Scientist: The target is a bacterial DUF5655 domain-containing protein: MTGKTAEKLRSLLKTYDERSAARPPAEVRTAPDEAERRRRACGDRLLNVVRPVLQAFLTELKSAGHEGSIEDRTNTADAYPSVGLMFTPRAPGGVALASTIVFRYDPRRGVAVARDIKPSATKGRVVTTSTDRIGTMRVEAVTPEWVETKTLSFIEAVLKVN

The starting minibinder is: SEAEKFLKIVSENVIFEDDKEAALWREKFEKYIKTGKLPDSPKYSRELKENFLYLYRKWKKENQ

Folding the sequences together gives this model.
Amino acid sequence: MTGKTAEKLRSLLKTYDERSAARPPAEVRTAPDEAERRRRACGDRLLNVVRPVLQAFLTELKSAGHEGSIEDRTNTADAYPSVGLMFTPRAPGGVALASTIVFRYDPRRGVAVARDIKPSATKGRVVTTSTDRIGTMRVEAVTPEWVETKTLSFIEAVLKVN
Amino acid sequence: SEAEKFLKIVSENVIFEDDKEAALWREKFEKYIKTGKLPDSPKYSRELKENFLYLYRKWKKENQ
């Protein structure tokens, strides 16, 4: 082992030891009070950032003759908080199904976005749907722009199959 | 490198499960800037496929 390599190895090991000594105990990260604060903080973010964006989309969809609703589950005590948009496209002469996008607290990753897209029955086929997670974002990094991006992509995907 | 700047922005917004996930974000970024076409691969998670462009545009605005 060269002296240069040994010096580099010692530096790497020293950095690792300093990082390990500075790392907070694992049990602090899962304390019940901290978990409740994170849940509440996420619920507040969903209510103050996500919901207003979804409402703006709903208003535009309704003015264009479509149906929909906001599903706000930020006040539930026994589930992770979430806010979603249910969208039923206008389908003259056919049966339109509701599609959904949901922004939900994920204790490990922040806010997770999932969608469930259902094509119109007038297209003559029924597609088995599954809820797919299509993105995550740290709670503090959730912005109106990110919510708009995800919601617009969802609307586009619903319209393409109807 | 530009890829390192991009990964810094991604890590500030998304929690990586592991270093393999971060490596896939780097790979997609490097292929995209080289070719101008969004690369696709069975290795890419749905999250990478659906969240990549948002964070790419954020990187571009902050570094352009």
């Amino acid at each position: 082992m060269t002296g240069k390599t040994a010096e580099k190895l010692r530096s790497l090991l020293k950095t690792y030891d300093e990082r390990s000594a500075a790392r907070p105990p694992a049990e602090v990260r899962t304390a019940p009070d901290e978990a409740e604060r994170r849940r509440r903080a996420c619920g507040d973010r969903l209510l103050n950032v996500v919901r207003p964006v979804l409402q703006a989309f709903l208003t535009e969809l309704k003015s264009a003759g479509h149906e929909g609703s906001i599903e706000d589950r930020t006040n539930t005590a026994d589930a992770y908080p979430s806010v979603g948009l249910m969208f039923t496209p206008r389908a003259p002469g056919g049966v339109a199904l509701a599609s959904t996008i949901v922004f939900r607290y994920d204790p490990r990753r922040g806010v997770a976005v999932a969608r469930d897209i259902k094509p119109s029955a007038t297209k003559g086929r029924v597609v088995t749907t599954s809820t797919d997670r299509i993105g995550t974002m740290r709670v503090e990094a959730v912005t109106p722009e990110w919510v708009e991006t995800k919601t617009l992509s969802f609307i586009e995907a619903v319209l393409k199959v109807n | 490198s530009e890829a390192e700047k991009f990964l810094k922005i991604v890590s500030e917004n998304v929690i990586f499960e592991d270093d393999k996930e971060a490596a896939l974000w780097r790979e997609k970024f490097e292929k995209y800037i080289k070719t101008g076409k969004l690369p696709d691969s069975p290795k890419y998670s749905r999250e990478l496929k659906e969240n990549f462009l948002y964070l790419y545009r954020k990187w571009k605005k902050e570094n352009q």

Every structure and every verdict on binding here comes from prediction rather than measurement.

What happens with glutamine in place of the binder's Asn51 and phenylalanine in place of its Leu55?

Colleague: Predicted affinity holds about level. Gln51 keeps asparagine's hydrogen bonds to the target's Trp146, Lys150 and Thr136 backbone. Phe55 reaches target Met137, but binder Glu50 loses target Ile134 and Lys150, perhaps cancelling that gain. The starting sequence remains the working design.

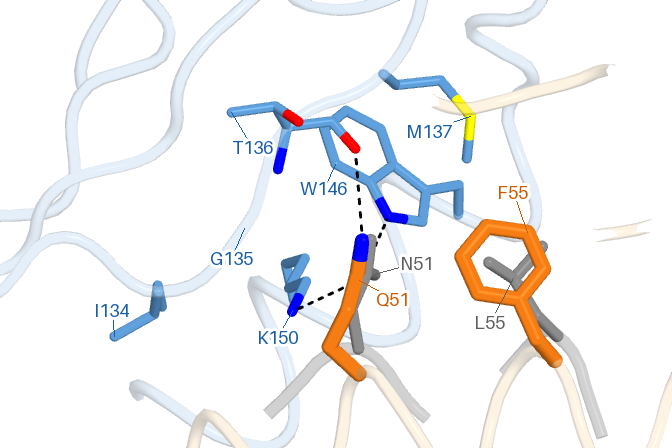
Gln51 and Phe55 near target Met137 and Trp146, with old side chains gray, new ones orange and target residues blue. The close-ups each come from a single predicted structure, whose polar contacts are dashed; a bond that most other predictions lack is treated as absent in the text.

Scientist: And lysine in place of Glu12, with glutamine in place of Asn51?

Colleague: Predicted affinity falls. Either residue at position 12 only grazes the target, while Gln51 lacks the hydrogen bond to target Trp146. Binder Arg46 pairs with target Glu156 but also approaches the like-charged Lys160.

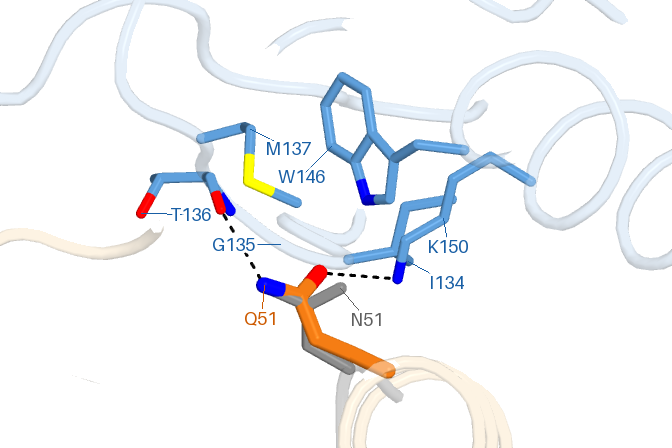
Glutamine in place of Asn51, near target Trp146 and Lys150.

Scientist: What about tyrosine in place of Asn13 and tryptophan in place of Tyr54?

Colleague: Predicted affinity falls sharply, and the candidate cannot be placed reliably. Asn13 normally rests against target Met137 and Ala141, and Tyr54 against the target helix bearing Trp146. Bulkier side chains may not fit, though either could be responsible.

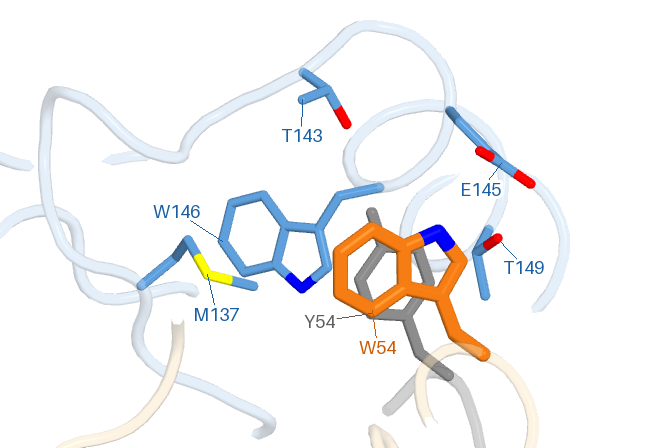
Tryptophan in place of Tyr54, near target Glu145, Trp146 and Thr149.

Scientist: Isoleucine in place of Val14, with glutamine in place of Asn51?

Colleague: There is a large fall in predicted affinity. The binder's loop residue Val14 hardly meets the target, and without a dependable new pose, contacts cannot explain the loss.

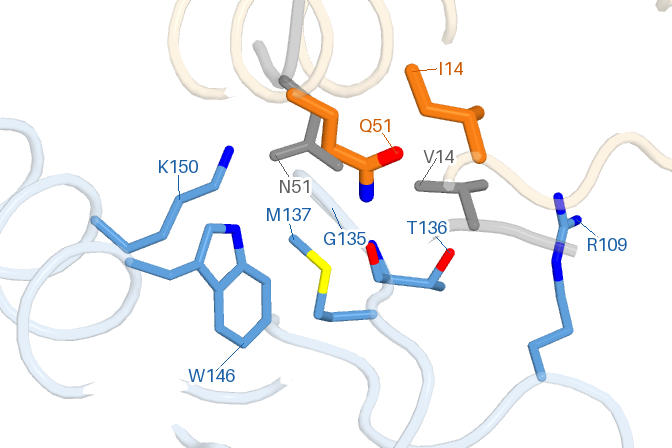
Ile14 and Gln51 overlaid on the earlier pose, near target Arg109, Thr136 and Trp146.

Scientist: How about lysine in place of Ser11 and histidine in place of Asn13?

Colleague: This candidate's predicted affinity falls. Both positions keep their backbone hydrogen bonds to target Arg138. The cost may lie elsewhere: despite some new contacts, binder Glu47, Glu50 and Tyr54 lose packing against target Thr136, Ile134 and Met137, respectively.

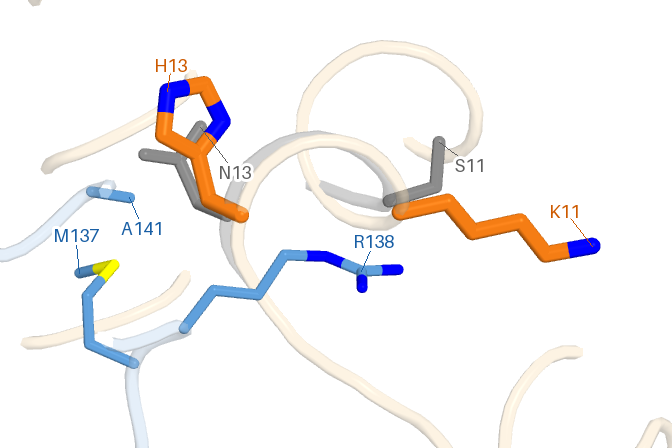
Lys11 and His13 replacements near target Met137, Arg138 and Ala141.

Scientist: Tryptophan in place of both Glu17 and Glu50?

Colleague: Predicted affinity falls steeply, leaving the pose uncertain. Glu17 sits near target Arg109, and Glu50 touches target Ile134 and Lys150. Trading acids for large rings plausibly suits this positively charged surface poorly.

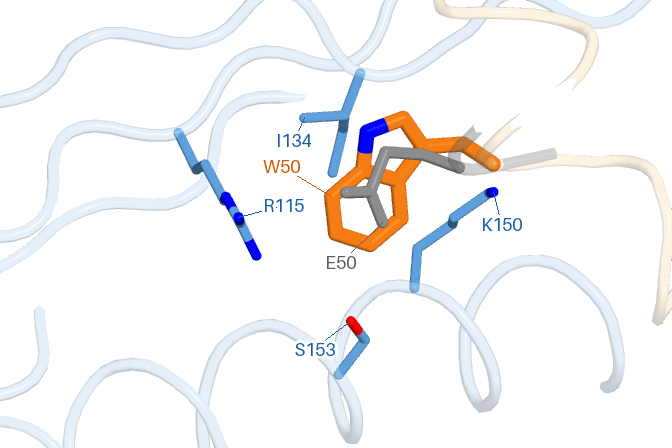
Tryptophan in place of Glu50, near target Arg115, Ile134 and Lys150.

Scientist: What of lysine in place of Glu12, glutamine in place of Asn13 and asparagine in place of Arg46?

Colleague: Predicted affinity rises, and this becomes the working design. Lys12 stays peripheral, Gln13 preserves the contacts with target Met137, Arg138 and Ala141, and Asn46 gives up arginine's packing against target Ile134. These contacts neither explain the gain nor single out a replacement.

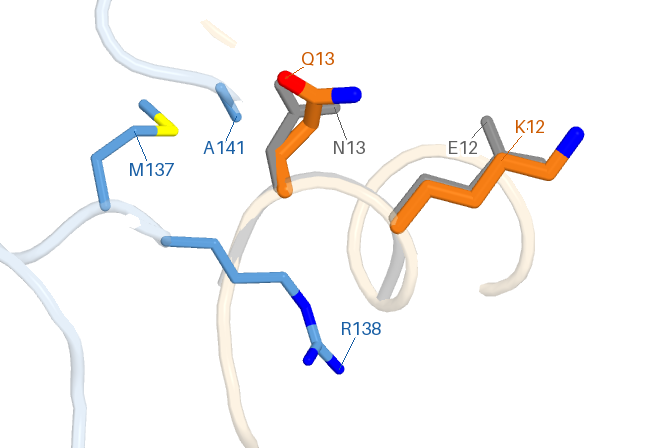
Lys12 and Gln13 replacements near target Met137, Arg138 and Ala141.

Scientist: From there, asparagine in place of Gln13, isoleucine in place of Ala22 and glutamine in place of Asn51?

Colleague: Predicted affinity falls. Positions 13 and 51 keep their partners, and position 22 stays off the interface. However, binder Glu47 loses its salt bridge to target Arg109, and Glu50 slips off target Ile134, which may account for it.

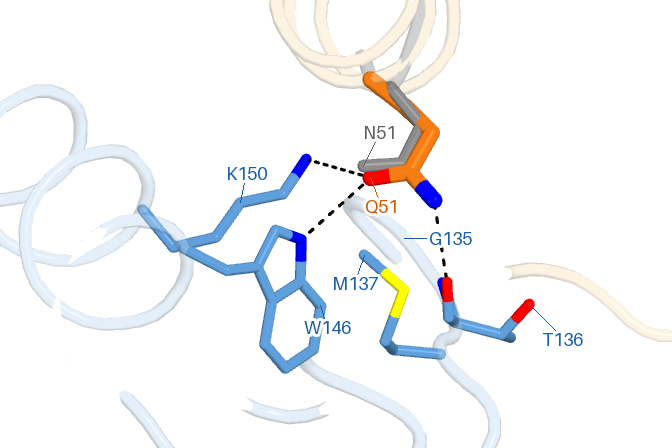
Glutamine in place of Asn51, near target Thr136 and Trp146.

Scientist: Alanine in place of Ser11, asparagine in place of Gln13 and glutamine in place of Asn51?

Colleague: Again predicted affinity falls. Ala11 still bonds to target Arg138 through its backbone, which needs no serine hydroxyl. Gln51 adds contact with target Lys150, but binder Glu47 trades target Arg109 for Arg115, possibly a poorer arrangement.

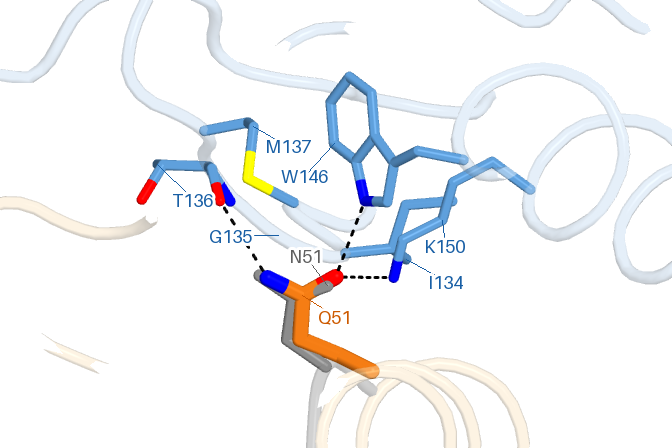
Glutamine in place of Asn51, near target Trp146 and Lys150.

Scientist: What does isoleucine in place of Val14, with glutamine in place of Asn51, do in this working design?

Colleague: It brings a fall in predicted affinity. The larger Ile14 reaches target Met137, and Gln51 reaches target Lys150. Those gains apparently fail to offset binder Glu47 and Glu50 parting from target Arg109 and Ile134.

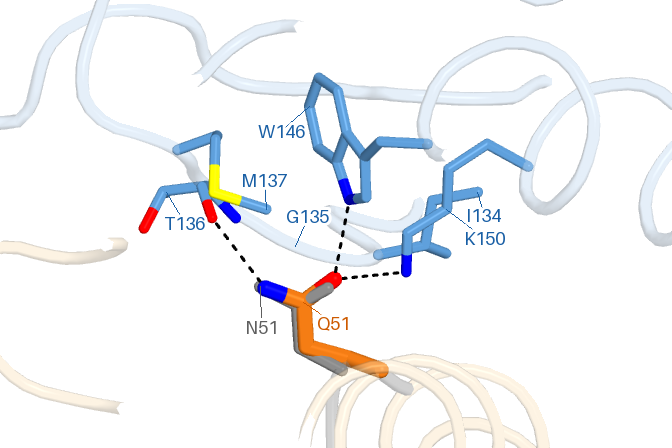
Glutamine in place of Asn51, near target Ile134, Thr136 and Lys150.

Scientist: And asparagine in place of Gln13, glutamine in place of Asn51 and phenylalanine in place of Trp59?

Colleague: Predicted affinity falls. Neither ring at position 59 makes lasting contact with the target, yet the binder shifts. Gln51 leans against target Lys150, while Glu47 again switches from target Arg109 to Arg115.

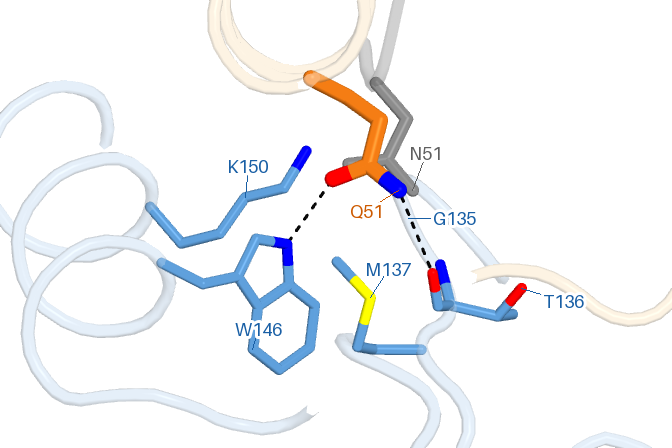
Glutamine in place of Asn51, near target Thr136, Trp146 and Lys150.

Scientist: How about glutamine in place of Asn51 and phenylalanine in place of Leu55?

Colleague: Predicted affinity rises sharply, making this the working design. Gln51 keeps the hydrogen bonds to target Thr136 and Trp146, and its longer chain nestles against Gly135 and Lys150. Phe55 covers target Met137, which leucine only brushed, and aromatic rings generally pair well with methionine. Binder Glu50 gains a salt bridge to target Arg115, although Glu21 loses target Arg109 and Tyr54 loses target Met137 and Thr143. The same pair is neutral in the starting sequence, so its benefit seems to depend on the replacements already adopted.

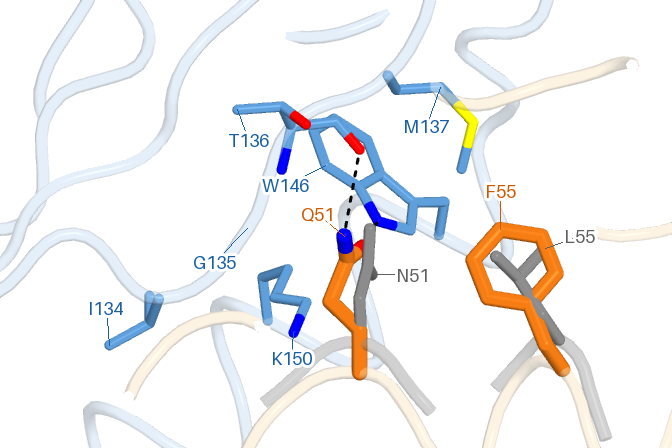
Gln51 and Phe55 replacements near target Gly135, Met137, Trp146 and Lys150.

Scientist: Glutamate in place of Asn46, with phenylalanine in place of Tyr54?

Colleague: Predicted affinity falls a long way. Glu46 loses asparagine's hydrogen bond to the target's Arg133 backbone, and binder Glu47 and Glu50 lose their existing salt bridges, though others form. Phe54 packs as tyrosine does, which points tentatively to position 46.

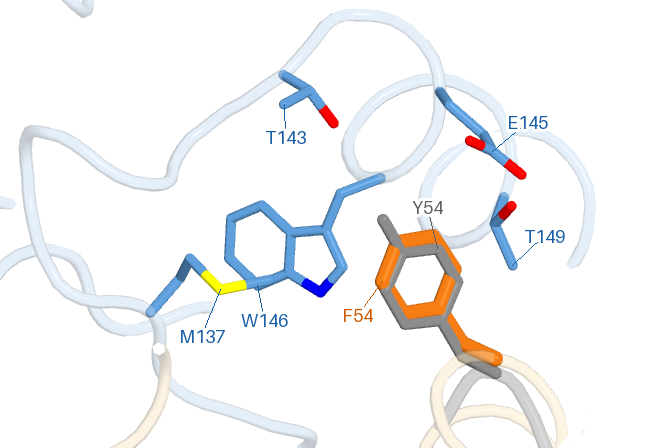
Phenylalanine in place of Tyr54, near target Glu145, Trp146 and Thr149.

Scientist: Alanine in place of Val14 and glutamine in place of Asn46?

Colleague: The fall in predicted affinity is large, with no trustworthy pose. Alanine might support the binder's loop less well, or glutamine might overshoot the target's Arg133 backbone.

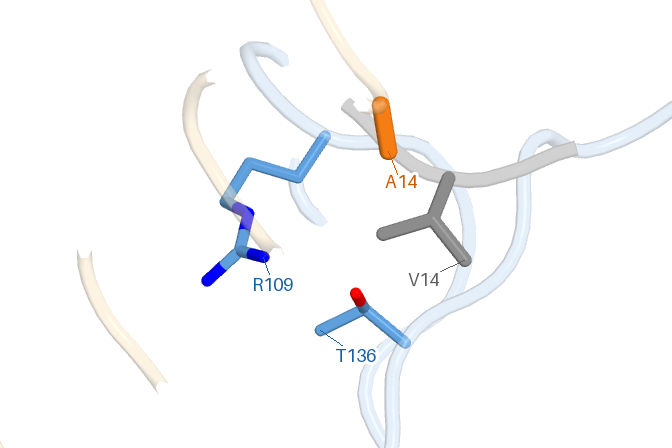
Alanine in place of Val14, overlaid on the earlier pose near target Arg109 and Thr136.

Scientist: What about glutamate in place of Lys12 and leucine in place of Gln51?

Colleague: Predicted affinity falls heavily, and the placement is unresolved. Leucine cannot make glutamine's side-chain hydrogen bonds to target Thr136 and Trp146, a likely cost. Reversing the charge at position 12, whose backbone bonds to target Arg138, may also matter.

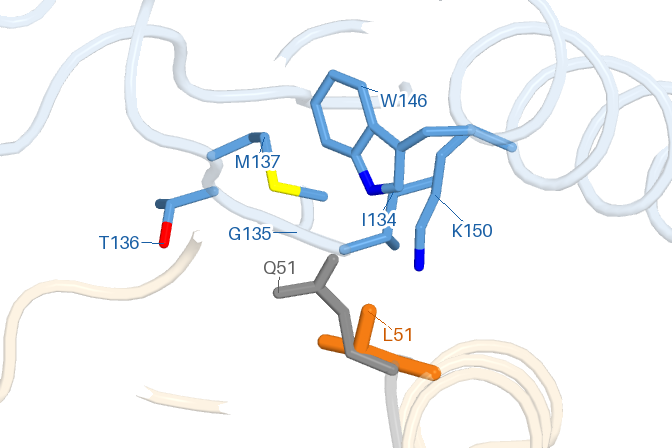
Leucine in place of Gln51, overlaid on the earlier pose near target Thr136 and Trp146.

Scientist: And lysine in place of Ser11, histidine in place of Gln13 and glutamate in place of Pro42?

Colleague: Predicted affinity falls sharply. Positions 11 and 13 hold their contacts, and position 42 stays off the target. Binder Glu21 regains target Arg109, but Glu47 and Glu50 lose their salt bridges, which may matter more.

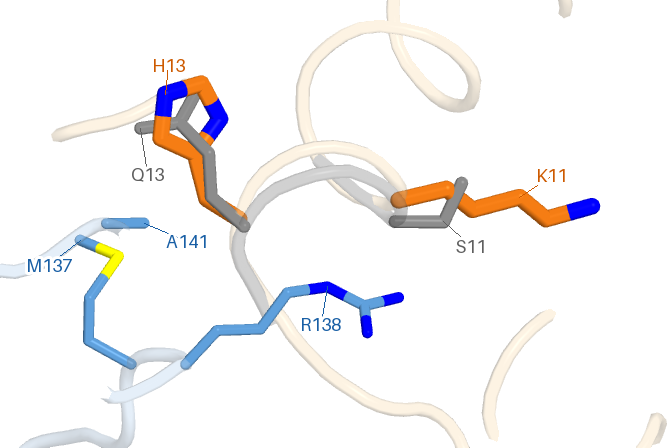
Lys11 and His13 replacements near target Met137, Arg138 and Ala141.

Scientist: Which candidate is best overall?

Colleague: The one carrying Lys12, Gln13, Asn46, Gln51 and Phe55, with a confidently modelled interface and predicted affinity far above the start: SEAEKFLKIVSKQVIFEDDKEAALWREKFEKYIKTGKLPDSPKYSNELKEQFLYFYRKWKKENQ

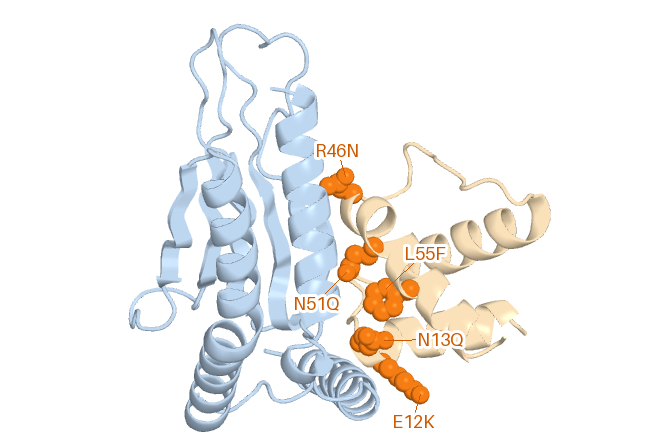
The final complex, with the target pale blue, the binder pale orange and side chains that differ from the start as orange spheres.

Scientist: So what does this target want from a binder?

Colleague: The predictions favor backbone hydrogen bonds from binder positions 11 to 13 to target Arg138, an amide side chain at 13, and Ile15 lying against target Arg109 and Arg138. They favor acids facing the target's arginines: Glu17 with Arg108 and Arg109, Glu47 with Arg109, and Glu50 with Arg115. On the binder's third helix, amides at 46 and 51 bond to the backbone of a target strand, while aromatic rings at 54 and 55 cover target Trp146 and Met137.

Gln51 features in a gain only alongside Phe55 and the earlier adopted replacements. The predictions disfavor combinations that put large rings at 13, 17 or 50, tryptophan at 54 or leucine at 51, that replace Val14, or that pull binder Glu47 away from target Arg109.